The binder covers a surface made of a loop and a neighbouring helix, where hydrophobic side chains lie among acidic and polar ones. It belongs to an HeH/LEM domain-containing protein from Burkholderiales, and the sequence shown may be just one domain.

Target: MEQVETMKVKSSDSATQGDFVLINKSDFNAEVHELFDPNGVTKKAMNVEEIKAALAAKNIVIPDGVTKKADLQALLDAANQENK

Starting antibody Fv: VH: DVQLQESGPSLVKPSQTLSLTCSVTGDSISGKIWSWIRKFPGNRLEYMGYVLSESIKYYNPSLKSRISITRDTSKNQYYLDLNSVTTEDTATYYCANYFFNYWGQGTLVTVSA VL: DIVLTQSPATLSVTPGNSVSLSCRASQSVQNYLHWYQQKSHESPRLLIKAASTLESGIPSRFSGSGSGTDFTLSINSVETEDFGMYFCQQRYTDLTTFGGGTKLEIK

Structure prediction before any mutation:
């Protein structure tokens, strides 16, 4: 059985609930919920907008048509290696 | 130490394809951004584009219809193909990394009938 | 495209004297302006990053200043190995562009 019954979303009250709460996947509503890092609380996993901001801060040109998160992350990883 | 070396023909006829190779030693090209730059007579430098992978490539808009940058990780090489050349493509061609910390020695390509 | 205009085109100097090279951008590039040296028969060498940050291994007699549209590369007490071409480069826009260069030559 594939485990897709619950998901982590950002807490609206981190002082009392912590950084995320679990909800049923069927209750997810993108108008009121924002996904929490599905791989845990590590800040190493960035969303697309955070990756784009990091690339812009390093003046990395994002080619036309490069939109997938994995491709954007690969570009950022390459840029970080070259700035050692 | 990372080293880059350009190779290819020094003379190309108009309308043909200019094809160059950059051989990289001292590091793997995989996971890194690699560029081509050219310097025209009169010292004008022009950025041509970069390659990170088959799906992640950037090309100077002025060259976009004629340029292809590719790589072969098993040979640790990346390539420039510039189609339909004219005498205005006569230049010294350099390979370099994205931030220009490492450059090849450059290779002069003359486009002449 | 952002045009970078370097002046003077040629600068003749006696070793030991100090010089300043100008780079002016057609529009603001903030501090995303870099300087390179290219000697005869060599590839370019990065000198200054982000207008004023000296690249590792570059002598401290080199310095950069400016922001926006006006930038200066300064060489304090020019040495004989400093003669050659100097280029500025902007990375503010998607297409990076270079200035036309300043030739530094012995007087």
């Amino acid at each position: 059985m594939e485990q897709v019954e619950t998901m982590k979303v950002k807490s609206s009250d981190s002082a009392t609930q912590g950084d995320f709460v679990l909800i049923n996947k069927s209750d997810f509503n993108a108008e009121v919920h924002e996904l929490f890092d599905p791989n845990g609380v590590t800040k190493k996993a960035m969303n697309v907008e955070e990756i784009k901001a990091a690339l812009a801060a390093k003046n990395i040109v994002i080619p036309d048509g490069v939109t997938k998160k994995a491709d954007l992350q690969a570009l950022l990883d390459a840029a970080n290696q070259e700035n050692k | 130490d990372v080293q880059l070396q350009e190779s290819g023909p020094s003379l190309v006829k108009p309308s043909q394809t200019l094809s160059l190779t950059c051989s990289v030693t001292g590091d793997s090209i995989s996971g890194k951004i690699w560029s081509w730059i050219r310097k025209f007579p009169g010292n004008r430098l022009e950025y041509m584009g970069y390659v990170l992978s088959e799906s992640i490539k950037y090309y100077n808009p002025s060259l976009k219809s004629r340029i292809s940058i590719t790589r072969d990780t098993s040979k640790n090489q990346y390539y420039l193909d510039l189609n339909s050349v004219t005498t205005e493509d006569t230049a010294t061609y350099y390979c370099a990394n994205y931030f220009f910390n490492y450059w090849g020695q450059g290779t002069l390509v003359t486009v002449s009938a | 495209d952002i045009v970078l205009t370097q002046s003077p085109a040629t600068l003749s100097v006696t070793p030991g004297n100090s010089v300043s090279l100008s780079c002016r951008a057609s529009q603001s590039v903030q501090n995303y302006l870099h300087w390179y040296q290219q000697k005869s028969h060599e590839s370019p060498r990065l000198l200054i990053k982000a207008a004023s940050t000296l690249e590792s291994g570059i002598p401290s007699r080199f310095s950069g200043s400016g922001s926006g549209t006006d930038f200066t590369l300064s060489i304090n007490s020019v040495e004989t190995e400093d003669f050659g071409m100097y280029f500025c480069q902007q990375r503010y826009t998607d297409l990076t562009t270079f200035g036309g260069g300043t030739k530094l030559e012995i007087k």

Every structure and binding effect described here is computed; nothing is measured. Numbering is sequential along each chain. Binder residues are marked VH or VL, and unmarked residues are the target's.

At the start, VH Tyr50 and VH Tyr98 hydrogen-bond to the target loop's backbone, while VH Ile33 and VH Leu52 rest against Leu75 and Ala78 on the helix. VH Asn97 hydrogen-bonds to Glu82, and VH Lys64 forms a salt bridge with Asp64. Each mutant is made from and compared with the reference, the best design so far.

## Mutant 1

Q: What follows from VH p.Ser55Thr in CDR-H2 with VH p.Asn97Lys and VH p.Phe99Asn in CDR-H3?

A: Predicted affinity decreases. In the reference, VH Ser55 only grazes the target, VH Asn97 bonds to Glu82, and VH Phe99 lies against Ile60, Glu82 and Asn83. Lysine may be too long to replace asparagine despite its complementary charge, but the mutant has no reliable pose to check.

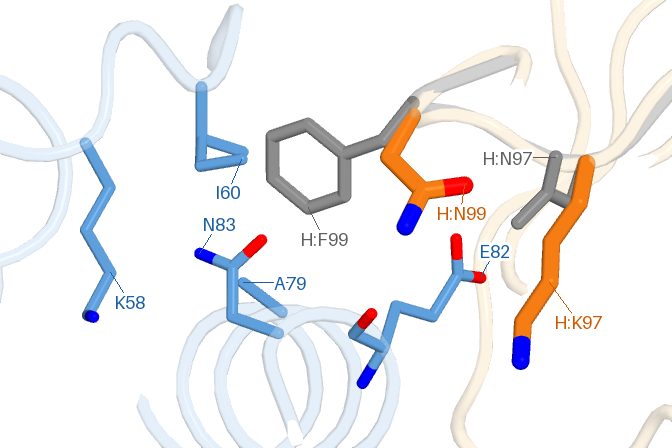
VH p.Phe99Asn and VH p.Asn97Lys are overlaid on the reference pose near Ile60, Glu82 and Asn83, with old side chains gray, new ones orange and target residues blue. The close-ups each come from a single predicted structure, whose polar contacts are dashed; the text counts only contacts that most of the models share.

## Mutant 2

Q: How do VH p.Lys32Thr, VH p.Tyr58Thr and VH p.Asn97Lys fare together?

A: The mutant ranks far worse, and its placement is uncertain. VH Lys32 originally just brushes the helix, whereas VH Tyr58 covers Val61 and Pro63. Losing that ring along with the asparagine that bonds to Glu82 plausibly weakens two separate patches.

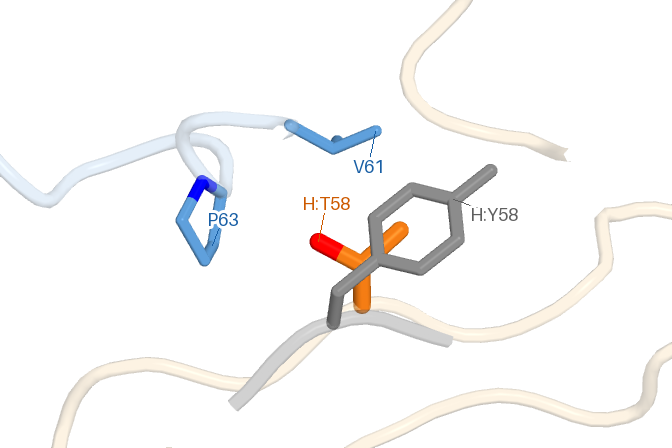
VH p.Tyr58Thr is overlaid on the reference pose beside Val61 and Pro63.

## Mutant 3

Q: What does VH p.Tyr58Phe in CDR-H2 do alone?

A: It ranks worse. Both rings contact Val61 and Pro63, so the contacts do not explain the decline. The hydroxyl, their only difference, appears to contribute.

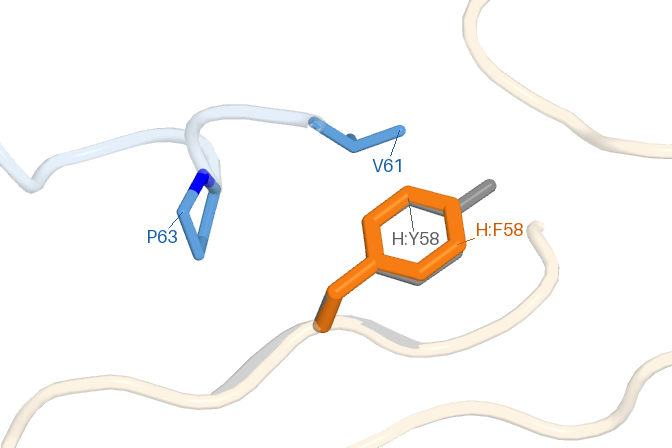
VH p.Tyr58Phe is shown with Val61 and Pro63.

## Mutant 4

Q: What happens with VH p.Gly31His, VH p.Ile56Tyr and VL p.Tyr32Ile?

A: Predicted affinity decreases sharply, and no dependable pose emerges. In the reference, VH Gly31 skims the helix, VH Ile56 sits against Pro63 and Asp71, and VL Tyr32 meets Asn59. A tyrosine may crowd the isoleucine's site, though no edit is isolated.

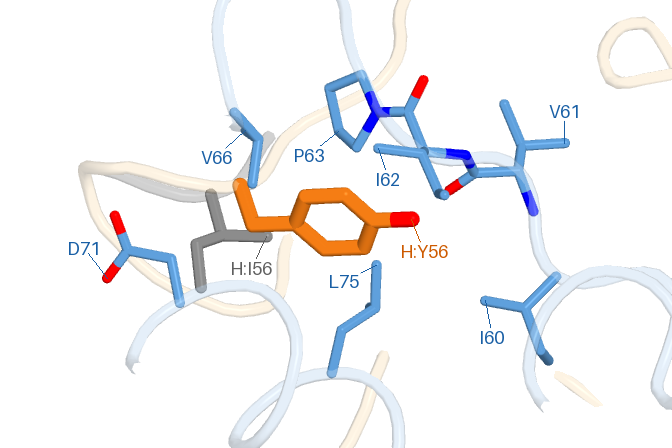
VH p.Ile56Tyr is overlaid on the reference pose near Pro63, Val66, Asp71 and Leu75.

## Mutant 5

Q: Where do VH p.Gly31His, VH p.Tyr50Ser and VH p.Tyr98Asn leave the design?

A: It ranks far worse and cannot be placed with confidence. Both tyrosines originally bond to the Val61 backbone, and between them they cover Ile60, Pro63 and Leu75. Short polar replacements probably lack the reach and hydrophobic surface for this.

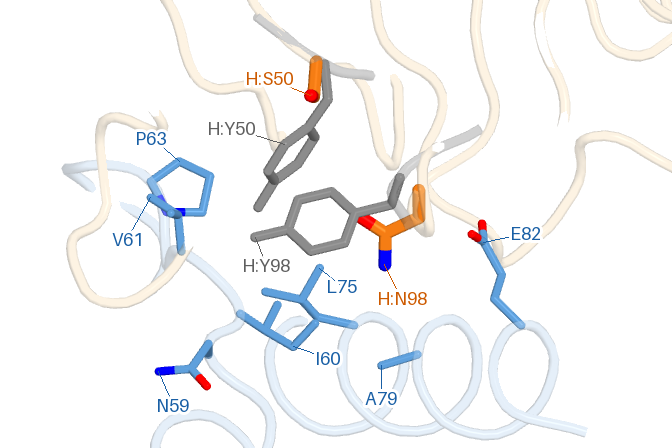
VH p.Tyr98Asn and VH p.Tyr50Ser are overlaid on the reference pose near Asn59, Val61, Leu75 and Glu82.

## Mutant 6

Q: What is the effect of VH p.Tyr98Leu in CDR-H3?

A: Predicted affinity decreases. The tyrosine bonds to the backbone of Asn59 and Val61, leans on Ile60 and reaches Glu82 through its own backbone. Leucine gives no trustworthy pose, suggesting that hydrophobicity alone cannot stand in for the aromatic side chain.

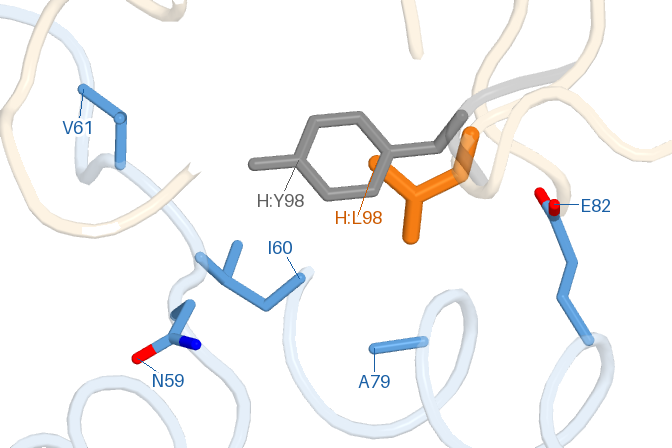
VH p.Tyr98Leu is shown with Asn59, Ile60, Val61 and Glu82.

## Mutant 7

Q: How does the CDR-H2 pair VH p.Tyr50Ile and VH p.Ile56Pro compare?

A: It ranks far worse, with the binding mode unresolved. Isoleucine cannot make the tyrosine's hydrogen bond to Val61, and proline may distort the binder's loop where it meets Pro63 and Asp71. Either could be responsible.

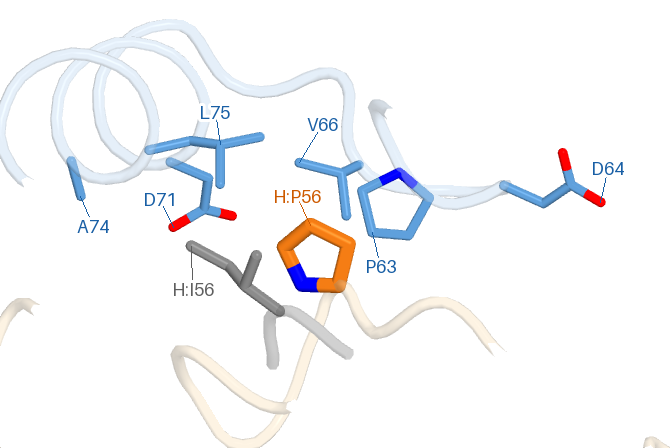
VH p.Ile56Pro is overlaid on the reference pose near Pro63, Val66 and Asp71.

## Mutant 8

Q: What comes of VL p.Ala50Asp in CDR-L2 and VL p.Tyr92Gly in CDR-L3?

A: Predicted affinity increases, and both edits enter the reference. Neither position steadily contacts the target before or after, but VL Arg91 now rests against Asn59. The benefit seems indirect, perhaps because the adjacent glycine lets CDR-L3 adjust, although the aspartate could also contribute.

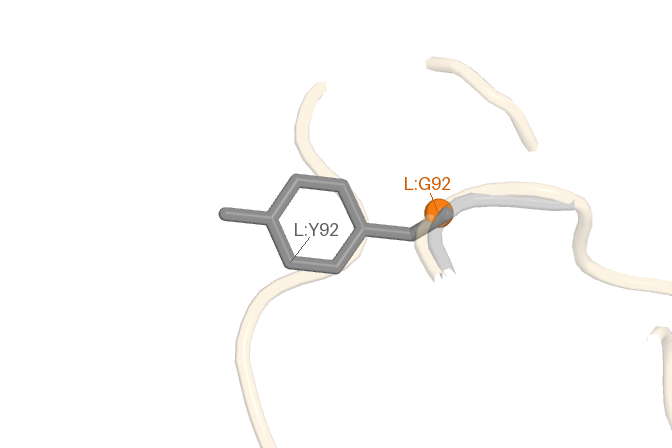
VL p.Tyr92Gly is shown with the old binder overlaid on the new pose and no target residue close enough to draw.

## Mutant 9

Q: What results from VH p.Ile33Arg in CDR-H1 with VH p.Tyr98Phe and VH p.Phe99Asn in CDR-H3?

A: The mutant ranks better and becomes the reference. VH Arg33 keeps the Leu75 contact and its backbone bond to Glu82, gives up Ala78, and adds a salt bridge to Glu82. VH Asn99 trades packing for hydrogen bonds to Asn83 and the Glu82 backbone. Nearby, VH Lys32 settles against Glu82 and VH Ser55 bonds to Asp71.

There are losses too. VH Phe98, lacking a hydroxyl, only grazes Glu82, and VH Tyr50 loses its Val61 bond and its packing. The polar gains along the helix appear to outweigh these, but the three edits share the credit.

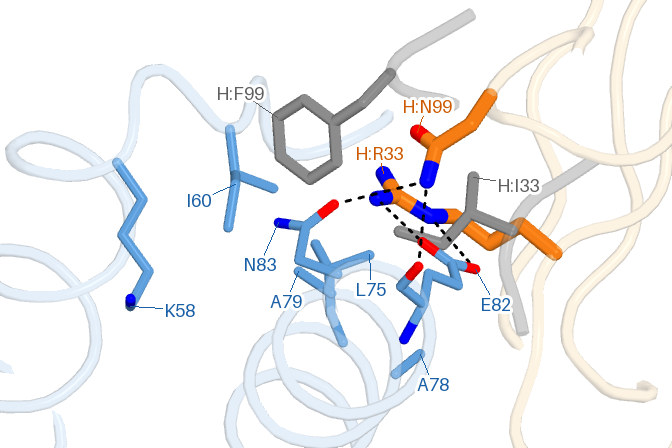
VH p.Ile33Arg and VH p.Phe99Asn are shown with Leu75, Ala78, Glu82 and Asn83.

## Mutant 10

Q: How do VH p.Gly31Ile, VH p.Ile56Trp and VL p.Tyr32Asn perform?

A: Predicted affinity decreases greatly. VH Ile31 reaches Gln81, VH Trp56 adds Leu75 to the existing Val66 and Asp71 contacts, and VL Asn32 replaces packing with a hydrogen bond to Asn59. However, VH Leu52 leaves Leu75 and Ala78, and VH Arg33 leaves Leu75. The bulky tryptophan may displace more useful packing than it supplies.

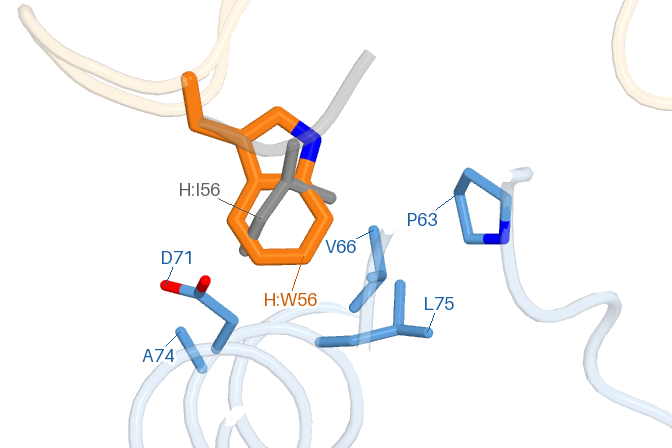
VH p.Ile56Trp is shown with Val66, Asp71 and Leu75.

## Mutant 11

Q: What does VL p.Thr93Gly in CDR-L3 do?

A: Predicted affinity increases, so the edit is carried forward. Both residues merely brush Val61, and VH Arg33 loses its Leu75 contact, so the contacts offer no explanation. A second glycine might relieve strain in the binder's loop.

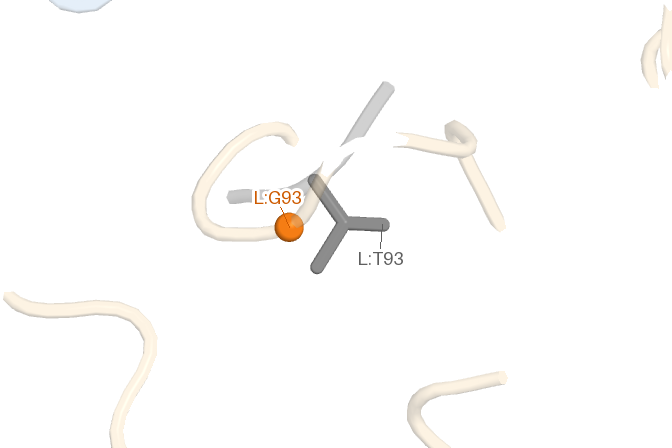
VL p.Thr93Gly is shown with no target residue close enough to draw.

## Mutant 12

Q: What about VH p.Gly31Trp in CDR-H1 with VL p.Tyr32His in CDR-L1?

A: The ranking is essentially unchanged, and the reference stays. Tryptophan skims Ala78 and Gln81 as glycine does, suggesting room at this edge. Histidine, another flat ring, preserves the Asn59 contact.

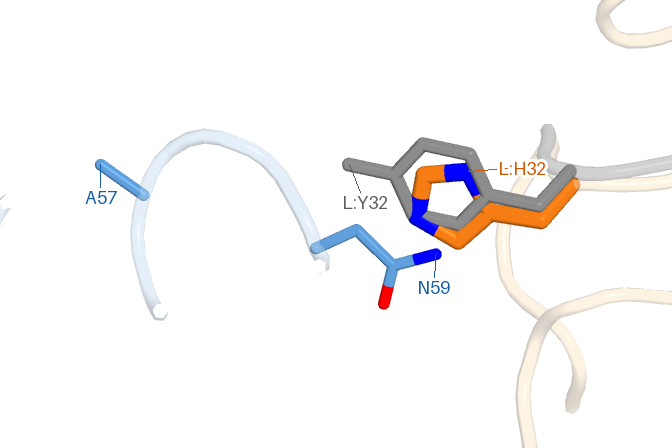
VL p.Tyr32His is shown with Ala57 and Asn59.

## Mutant 13

Q: What follows from VH p.Ser30Gly, VH p.Tyr50His and VH p.Ile56Arg?

A: This combination ranks far worse and yields no reliable pose. VH Ser30 and VH Tyr50 touch the target only lightly in the reference, while VH Ile56 fits against Val66 and Asp71. Arginine may suit that site poorly despite the nearby acid, though the other edits could matter.

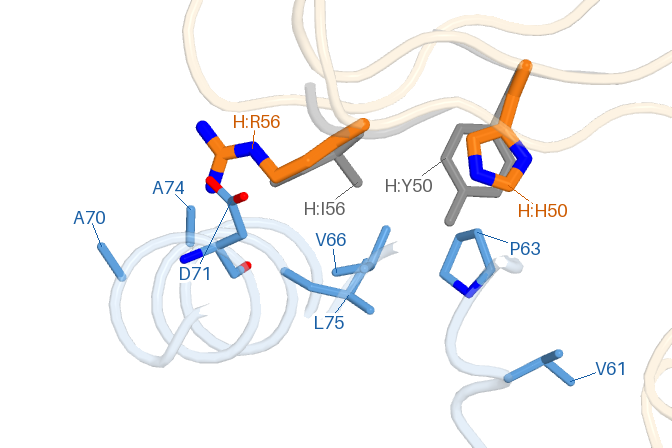
VH p.Ile56Arg and VH p.Tyr50His are overlaid on the reference pose near Val61, Val66, Asp71 and Leu75.

## Mutant 14

Q: How do VH p.Lys32Arg and VH p.Ile56Tyr fare?

A: There is a large decrease in predicted affinity, and the pose is uncertain. Arginine retains the charge of the lysine lying against Gln81 and Glu82. The tyrosine's bulk beside Val66 and Asp71 therefore seems the likelier cause.

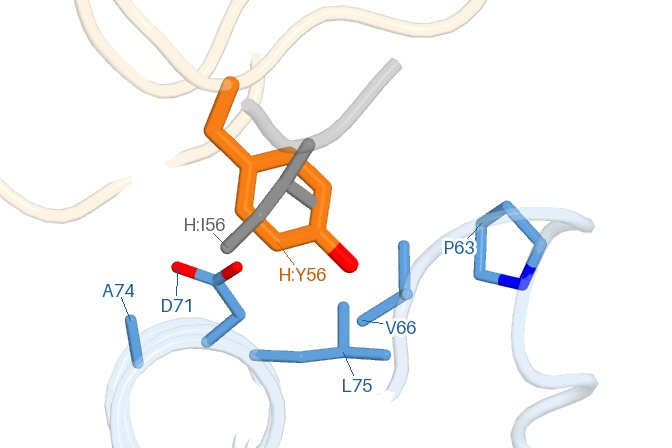
VH p.Ile56Tyr is shown with Pro63, Val66 and Asp71.

## Mutant 15

Q: What is the effect of VH p.Arg33Met alone?

A: It ranks worse. Methionine keeps the backbone bond to Glu82 and contacts Ala78 and Ala79, but cannot form the salt bridge. VH Lys32 also loses Glu82, and VH Asn99 loses its Asn83 bond. Added packing apparently cannot make up for this polar network.

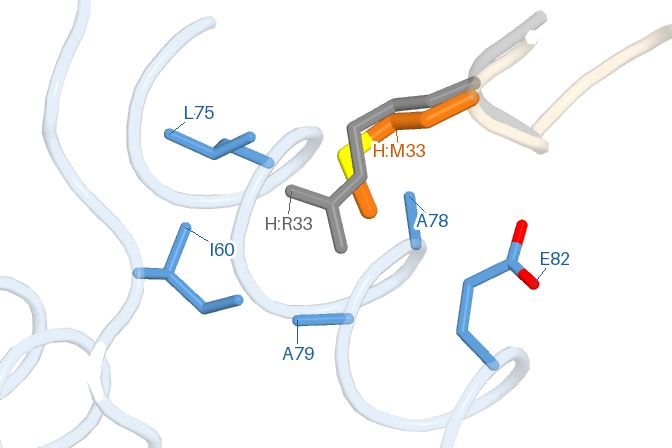
VH p.Arg33Met is shown with Ala78, Ala79 and Glu82.

## Mutant 16

Q: What happens with VH p.Lys32His, VH p.Ile56Val and VL p.Gly93Tyr?

A: Predicted affinity decreases. Histidine keeps Gln81 but drops Glu82, valine retains Val66 and Asp71, and tyrosine finds no steady partner. Hydrogen bonds from VH Asn99 to Asn83 and from the VL Arg91 backbone to Asn59 disappear, which may account for the decline.

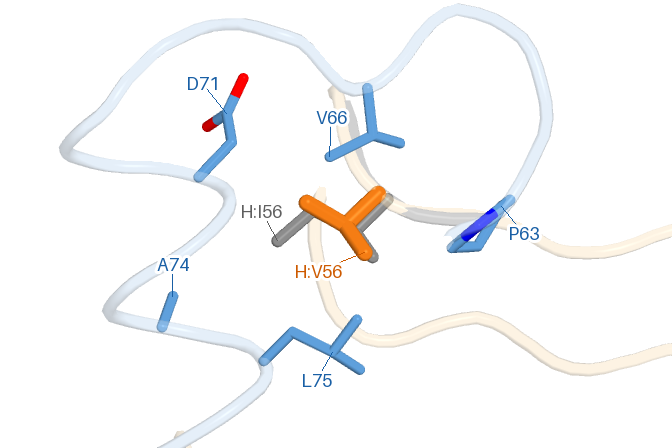
VH p.Ile56Val is shown with Val66 and Asp71.

## Mutant 17

Q: Where do VH p.Arg33Ile and VL p.Arg91Asn leave the design?

A: It ranks far worse, without a dependable pose. Isoleucine removes the charge that pairs with Glu82. VL Arg91 bonds to Asn59 through its backbone, so any harm from replacing its side chain is probably indirect.

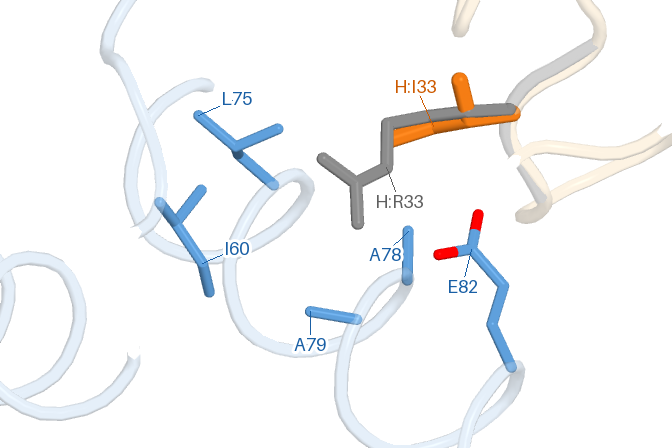
VH p.Arg33Ile is overlaid on the reference pose near Leu75, Ala78 and Glu82.

## What the predictions favor

Mutant 11 is the overall best, ranking far better than the start with a confidently predicted interface. It carries VH p.Ile33Arg, VH p.Tyr98Phe, VH p.Phe99Asn, VL p.Ala50Asp, VL p.Tyr92Gly and VL p.Thr93Gly.

Final design: VH: DVQLQESGPSLVKPSQTLSLTCSVTGDSISGKRWSWIRKFPGNRLEYMGYVLSESIKYYNPSLKSRISITRDTSKNQYYLDLNSVTTEDTATYYCANFNFNYWGQGTLVTVSA VL: DIVLTQSPATLSVTPGNSVSLSCRASQSVQNYLHWYQQKSHESPRLLIKDASTLESGIPSRFSGSGSGTDFTLSINSVETEDFGMYFCQQRGGDLTTFGGGTKLEIK

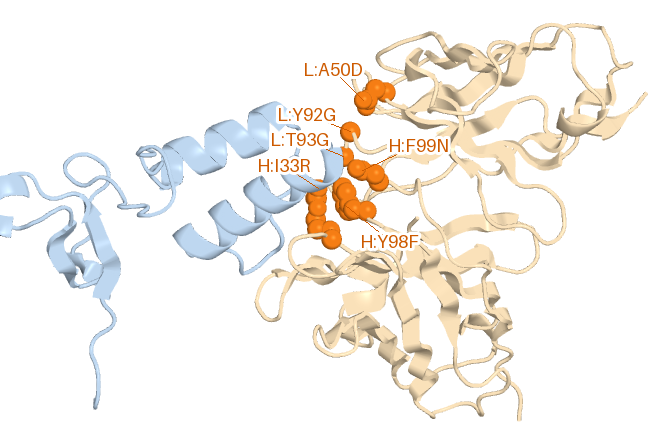
The final complex shows the target in pale blue and the binder in pale orange, with side chains that differ from the start as orange spheres.

The predictions favor charged and polar partners around Glu82 and Asn83. VH Arg33 has the most direct support, accompanied by VH Lys32 and VH Asn99. Aliphatic side chains suit the middle of the site, with VH Leu52 on Leu75 and Ala78 and VH Ile56 on Val66 and Asp71, while VH Ser55 bonds to Asp71.

Along the target's loop, VH Tyr58 covers Pro63, VH Lys64 pairs with Asp64, VL Asp94 rests on Val61, and the VL Tyr32 ring and VL Arg91 backbone meet Asn59. Glycine is favored at VL position 93, and possibly at VL position 92.

The predictions argue against removing the VH Arg33 charge or the VH Tyr58 hydroxyl, and against non-aromatic residues at VH position 98. They also disfavor replacing VH Tyr50 or VH Asn97, or putting a large residue or proline at VH position 56, although those edits appear only in combination with others.